Designing a nanobody against a polymerase beta nucleotidyltransferase domain protein

A tyrosine stands on a helix of the target, with a tryptophan one turn away and further nonpolar side chains along the same face. Charged residues border this patch. The target is a polymerase beta nucleotidyltransferase domain-containing protein from a Candidatus Hydrothermota bacterium, and the binder is a nanobody.

Target sequence: MTNDEIIKEIVERLKKVPEVKKIIVFGSRARGDYSEESDIDLLVIGDFEGKIVWRRYHLLLNLIDLHEKIDIDIFPLREDELIELVDSGSSFWKEVIHSGSVVYGT

Starting nanobody: EVQLVESGGGLVQAGGSLRLFCAASGFTLSNYIMAWLRQAPGKRREWVALIDSDGDTLYADSVKDRFTISRDNAKNTVSLQMNSLKPEDTAIYFCARGNERGLDLWGQGTQVTVSS

This is the structural model for those sequences.
């Protein structure tokens, strides 16, 4: 599967989850310097409740067949949580926002 | 050897109950997220229930209030109590282990068939 085909399939599945509002691909897949074995890194912004591990599993379990083939790292945050991370000075989340590619939502 | 082995599957009438068991060997099950998933013929594998190391649980909407995941630390097992079974619950049920990043170990599965 091409990068575009994999990302499109992920988006088609995750957009059906009511909490999901926006999906941003980052890391090597966003930069274009990936191999077929590279992780897929996703910032998923939504109206999530509860602890991050449950949010991650709620999303990831829609992608089990893909995850058997490619490592998929999901970072499921509310918008206010992302803003707090950026405002606290996180260089990682600033870079994710700067260089990430919005593949779903506004 | 690290493995998960499911048991307790079988044929049951609609409205009936069944309890599945998953035995872990080679690791301490209570240190992990444990999951039940299922796969009906011709469908993608879907999650059913999760339990974490703190004992917190999560259920898919389709089984909520009918299924209960629980853990027996002394026996190193996780179980799934399935009540009010419907024909659409017919599937192979898999036990899985995970960490905070995802599932990393699967059992072979046990067949559950619910007749109308």
């Amino acid at each position: 599967m091409t990068n575009d085909e994999i990302i499109k399939e992920i988006v088609e599945r995750l957009k059906k989850v009511p909490e999901v509002k926006k999906i941003i691909v980052f890391g090597s897949r966003a930069r274009g310097d990936y191999s077929e074995e590279s992780d897929i890194d996703l910032l998923v912004i939504g109206d999530f409740e509860g602890k991050i591990v449950w949010r991650r599993y709620h999303l990831l379990l829609n992608l089990i067949d893909l995850h058997e083939k490619i490592d998929i790292d999901i970072f499921p945050l509310r918008e206010d949580e992302l803003i707090e991370l950026v405002d606290s000075g996180s260089s990682f989340w600033k870079e994710v926002i700067h260089s990430g590619s919005v593949v779903y939502g506004t | 050897e690290v493995q998960l082995v499911e048991s307790g599957g079988g044929l049951v009438q609609a409205g009936g109950s069944l309890r599945l068991f998953c035995a872990a060997s080679g690791f301490t099950l209570s240190n992990y997220i444990m999951a039940w998933l299922r796969q009906a013929p011709g469908k993608r594998r879907e999650w059913v229930a999760l339990i974490d190391s703190d004992g917190d649980t999560l259920y898919a909407d389709s089984v909520k209030d009918r299924f209960t995941i629980s853990r027996d630390n002394a026996k190193n097992t996780v179980s799934l109590q399935m009540n009010s079974l419907k024909p659409e619950d017919t599937a192979i049920y898999f036990c899985a282990r995970g960490n905070e990043r995802g599932l990393d170990l699967w059992g072979q599965g046990t067949q559950v068939t619910v007749s109308s």

Every structure and binding outcome here is computed, not measured. Numbering runs sequentially along each chain, without an antibody scheme. The tyrosine is the target's Y57 and the tryptophan its W54. Each candidate alters the current lead, the best nanobody so far, and is compared with it.

Candidate 1. True or false: compared with the starting design, G to R at position 102 in CDR3 changes binding very little. Prediction: false; binding improves. Glycine offers only a backbone hydrogen bond to the target's Y57. Arginine keeps it, lies against the target's H67 and D71, and forms a salt bridge with D71. A long, positive side chain appears to suit this acidic edge. This becomes the current lead.

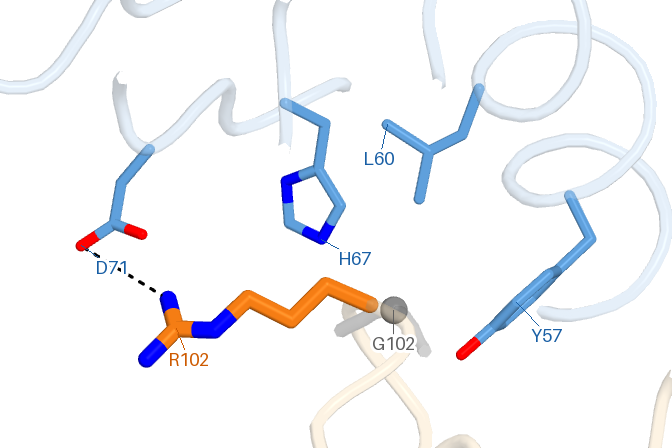
G to R at position 102 near the target's Y57, H67 and D71, with the old side chain gray, the new one orange and target residues blue. Here and below, any dashes link polar atoms that lie close in one sampled model; a bond that most other predictions lack is treated as absent in the text.

Candidate 2. Is D to F at position 52 in CDR2 likely to harm binding? Prediction: no, it is likely beneficial. Aspartate pairs with the target's K51 and touches W54. Phenylalanine gives up the salt bridge but rests against V53, W54 and Y57. Covering this hydrophobic cluster is probably worth more than the charge pair. The change is carried forward.

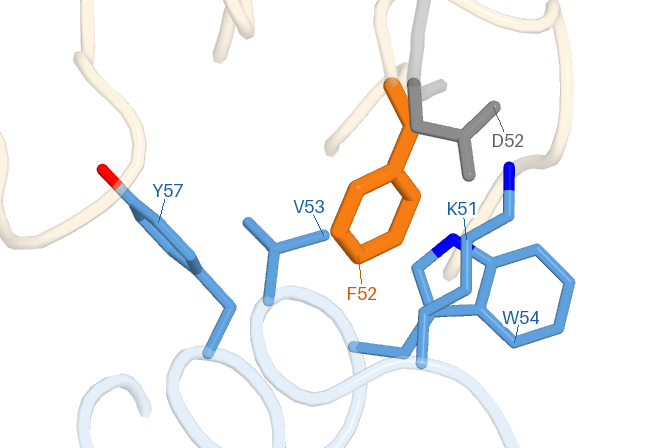
D to F at position 52, with the target's K51, V53, W54 and Y57.

Candidate 3. Does R to Y at position 101 in CDR3 improve binding? Prediction: no, it is roughly neutral. Either side chain leans on the target's R56, suggesting that this contact needs no positive charge. The binder's R102 loses its salt bridge to the target's D71, with little apparent net cost. The current lead stays.

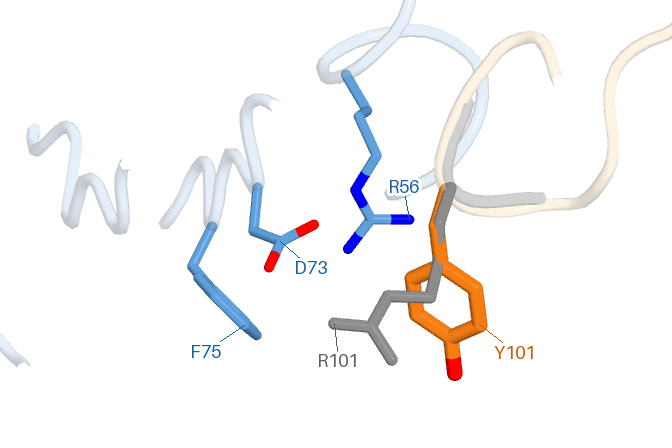
R to Y at position 101, with the target's R56, D73 and F75.

Candidate 4. Are L to M at position 58 in CDR2 and L to V at position 103 in CDR3, together, neutral for binding? Prediction: no, they are beneficial. At 58, leucine only grazes the target's L61, whereas flexible methionine settles against W54 and H58. At 103, the smaller valine lets go of the target's Y57 and I64 but keeps its contact and backbone hydrogen bond with H67. The binder's W106 now reaches H67 too. Neither change can be credited alone, and both enter the current lead.

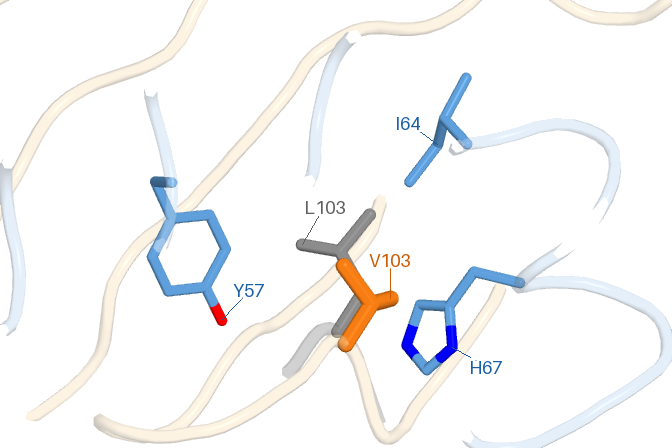
L to V at position 103, with the target's Y57, I64 and H67.

Candidate 5. True or false: F to L at position 52 with D to N at position 56, both in CDR2, changes binding very little. Prediction: false; binding deteriorates. Of the target's V53, W54 and Y57, leucine retains only W54, and asparagine loosens position 56's contact with that same tryptophan. Thinner coverage of the cluster may be the cause, though this pair cannot apportion the blame. Neither is kept.

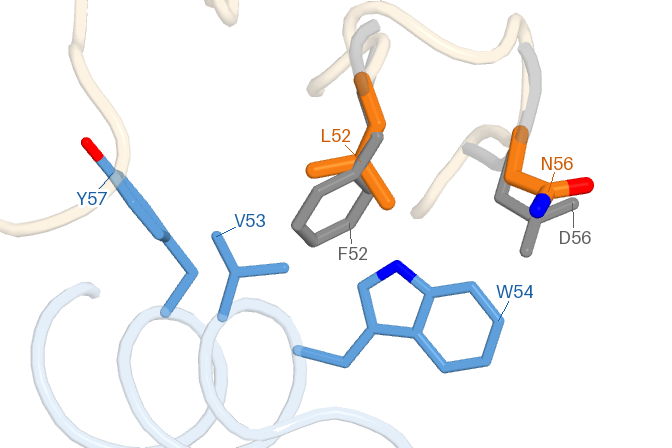
F to L at position 52 and D to N at position 56, with the target's V53, W54 and Y57.

Candidate 6. Is R to L at position 102 likely to harm binding? Prediction: yes, it is likely harmful. In the current lead, arginine forms salt bridges with the target's D39, D71 and D73. Leucine preserves the backbone bond to Y57 and the packing against H67 and D71, but has no charge. The binder's R101 picks up D73, apparently too little to compensate. Charge seems to matter at 102, and arginine stays.

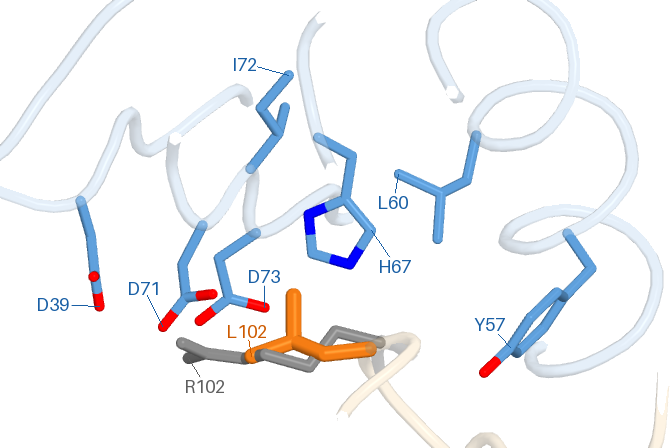
R to L at position 102, with the target's D39, H67, D71 and D73.

Candidate 7. Does F to L at position 52, on its own, improve binding? Prediction: no, it makes binding far worse. Leucine touches the target's V53 but loses W54 and Y57. The nanobody shifts, bringing its framework W47 onto those aromatics and pulling its L37 off the target's I64. The phenylalanine ring plausibly anchors the pose, and it stays. Why leucine costs less in candidate 5 is unclear.

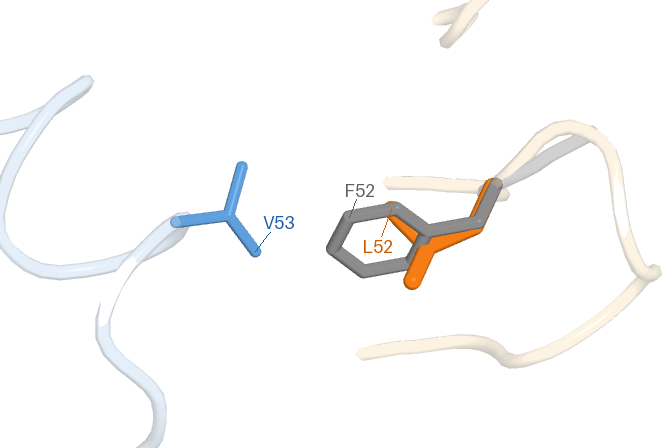
F to L at position 52 beside the target's V53, with the old binder laid onto the new pose.

Candidate 8. Is L to M at position 50 in CDR2 neutral for binding? Prediction: no, it is detrimental. Both residues sit against the target's Y57 and L61, so the contacts do not explain the decline. Branched leucine may simply fit better than the more flexible methionine. The current lead stands.

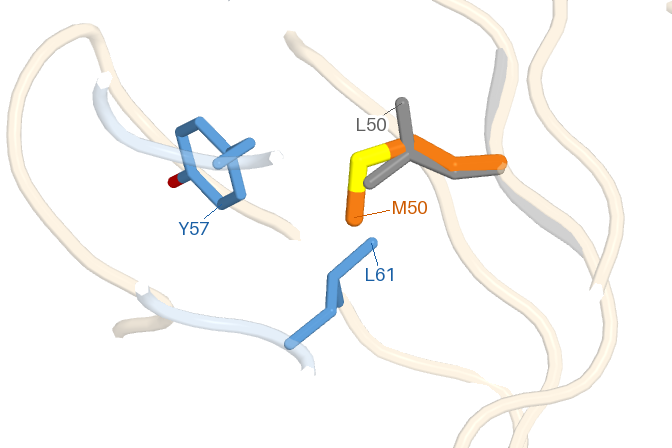
L to M at position 50, with the target's Y57 and L61.

Candidate 9. True or false: D to R at position 56 with G to N at position 98 in CDR3 changes binding very little. Prediction: false; binding deteriorates. Arginine touches the target's W54 as aspartate does, and asparagine meets Y57 more fully than glycine. However, the binder's R102 loses the target's D39, and its V103 loses H67. A disturbed CDR3 may be responsible, through either change or both. Both are dropped.

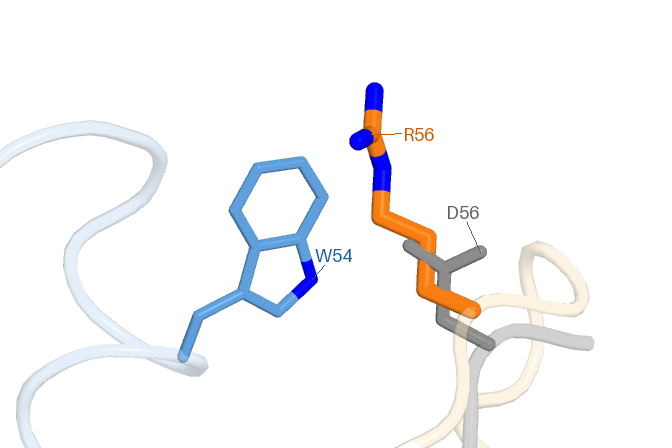
D to R at position 56, with the target's W54.

Candidate 10. Is L to S at position 50 likely to harm binding? Prediction: yes, it is likely very harmful. Small, polar serine scarcely reaches the target's Y57 and L61, probably leaving a gap where leucine sits. The binder's framework also loses packing against the target's I64, D65 and E68. Leucine stays.

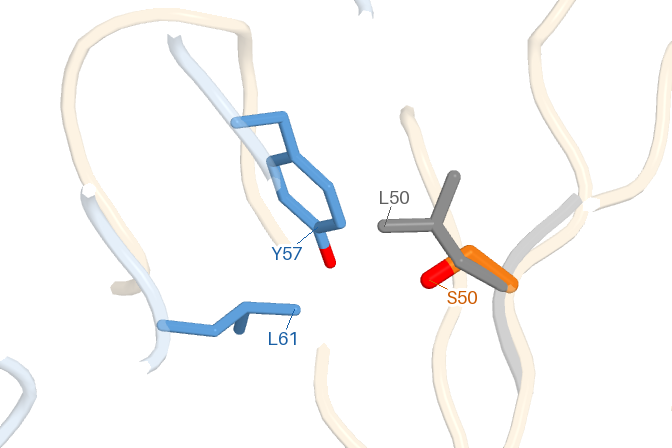
L to S at position 50 near the target's Y57 and L61, with the old binder laid onto the new pose.

Candidate 11. Does V to Y at position 103 improve binding? Prediction: no, it makes binding far worse. Tyrosine keeps valine's hold on the target's H67 and adds Y57, L60, L61 and I64, while the binder's R101 leaves the target's F75. More contact need not mean a better fit: the bulky, polar-tipped ring may crowd this spot. Valine remains.

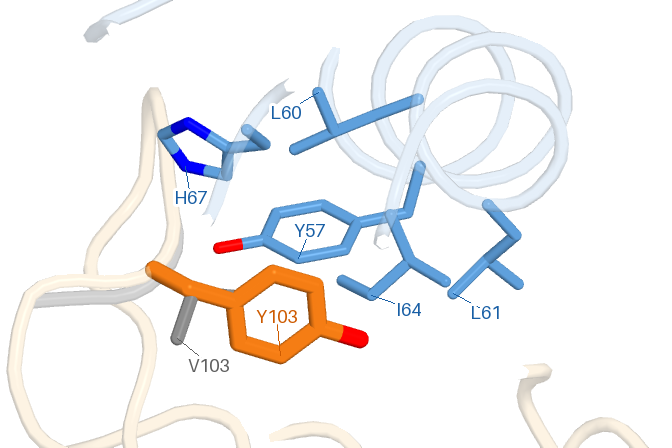
V to Y at position 103, with the target's Y57, L60, L61, I64 and H67.

Candidate 12. Is N to D at position 99 in CDR3 neutral for binding? Prediction: yes, about neutral. The similarly shaped aspartate preserves the backbone hydrogen bond to the target's Y57, and its charge seems tolerated, although the binder's R101 slips off the target's F75. The current lead is unchanged.

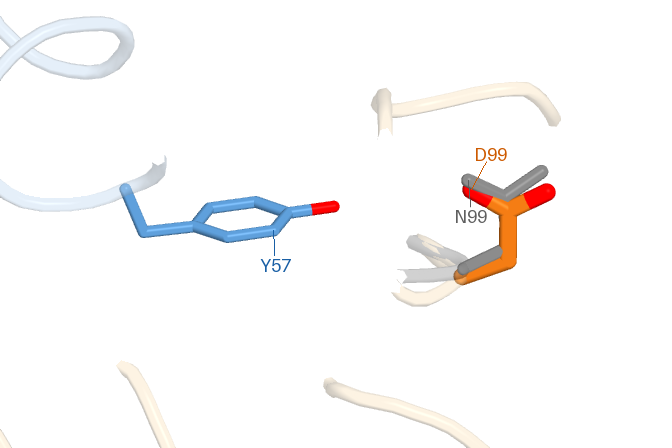
N to D at position 99, with the target's Y57.

Candidate 13. True or false: N to F at position 99 changes binding very little. Prediction: false; binding deteriorates sharply. The backbone bond to the target's Y57 survives, but the binder's E100 loses its backbone bond to the target's R56, and its V103 no longer nestles against H67. A large hydrophobic ring may distort a loop that accommodates small polar residues. Asparagine stays.

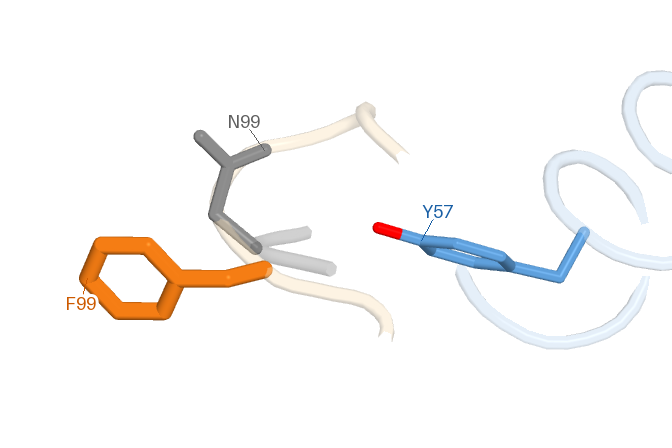
N to F at position 99, with the target's Y57.

Candidate 14. Is R to P at position 101 likely to harm binding? Prediction: yes, it is likely harmful. Proline removes arginine's like-charge approach to the target's R56, but also its packing against R56 and F75. The binder's N99 loses its backbone bond to the target's Y57. Since tyrosine is tolerated here, proline's short reach or rigid backbone is the likely problem. It is discarded.

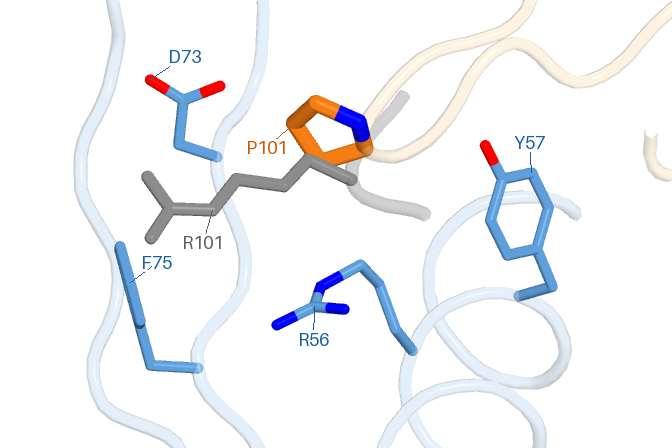
R to P at position 101, with the target's R56, Y57 and F75.

Candidate 15. Does I to T at position 33 in CDR1, with D to T at position 56, improve binding? Prediction: no, it makes binding worse. The threonines retain the old contacts, 33 with the target's Y57 and 56 with its W54, while the binder's W106 leaves the target's H67. Less hydrophobic cover for Y57 could contribute, but the changes are not separated. Neither is kept.

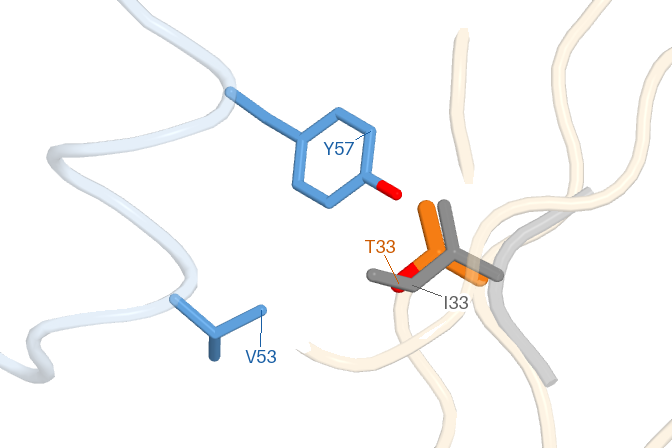
I to T at position 33, with the target's V53 and Y57.

Candidate 16. Is V to I at position 103 neutral for binding? Prediction: yes, about neutral. Isoleucine keeps the contact and backbone bond with the target's H67 and also reaches Y57. There appears to be room for an extra carbon, but no clear reward. The current lead stays.

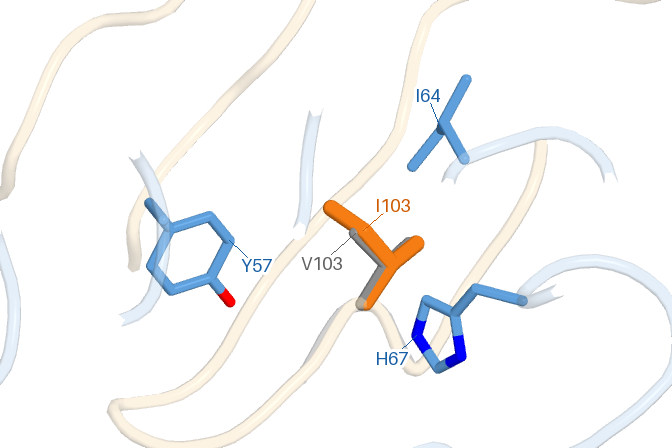
V to I at position 103, with the target's Y57, I64 and H67.

The best design overall is candidate 4, carrying F52, M58, R102 and V103. It is predicted to bind far better than the starting nanobody, and its interface is modelled with confidence.

Final nanobody: EVQLVESGGGLVQAGGSLRLFCAASGFTLSNYIMAWLRQAPGKRREWVALIFSDGDTMYADSVKDRFTISRDNAKNTVSLQMNSLKPEDTAIYFCARGNERRVDLWGQGTQVTVSS

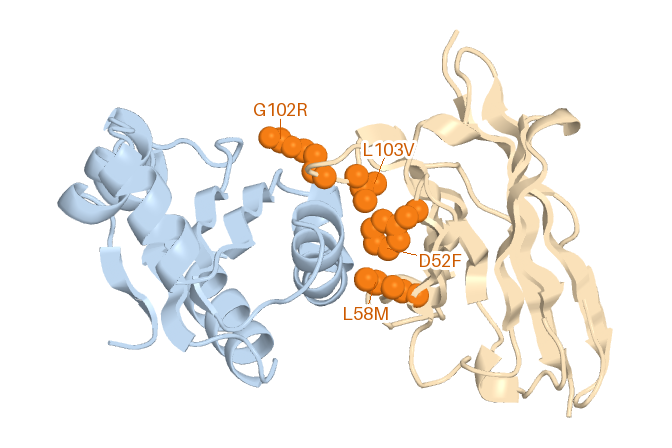
The final complex, with the target pale blue, the binder pale orange and side chains that differ from the start as orange spheres.

So what does this target want from a binder? The predictions favor close hydrophobic cover of its helix: phenylalanine at binder position 52 over the target's V53, W54 and Y57, and leucine at 50 against Y57 and L61. At the acidic edge formed by D39, D71 and D73, they favor arginine at 102. Position 103 suits valine or isoleucine beside the target's H67, while methionine at 58 is supported only in combination with valine at 103. Position 99 accepts a small polar residue, and 101 accepts arginine or tyrosine. The predictions argue against leucine at 52 or 102, serine or methionine at 50, aromatic rings at 99 or 103, and proline at 101.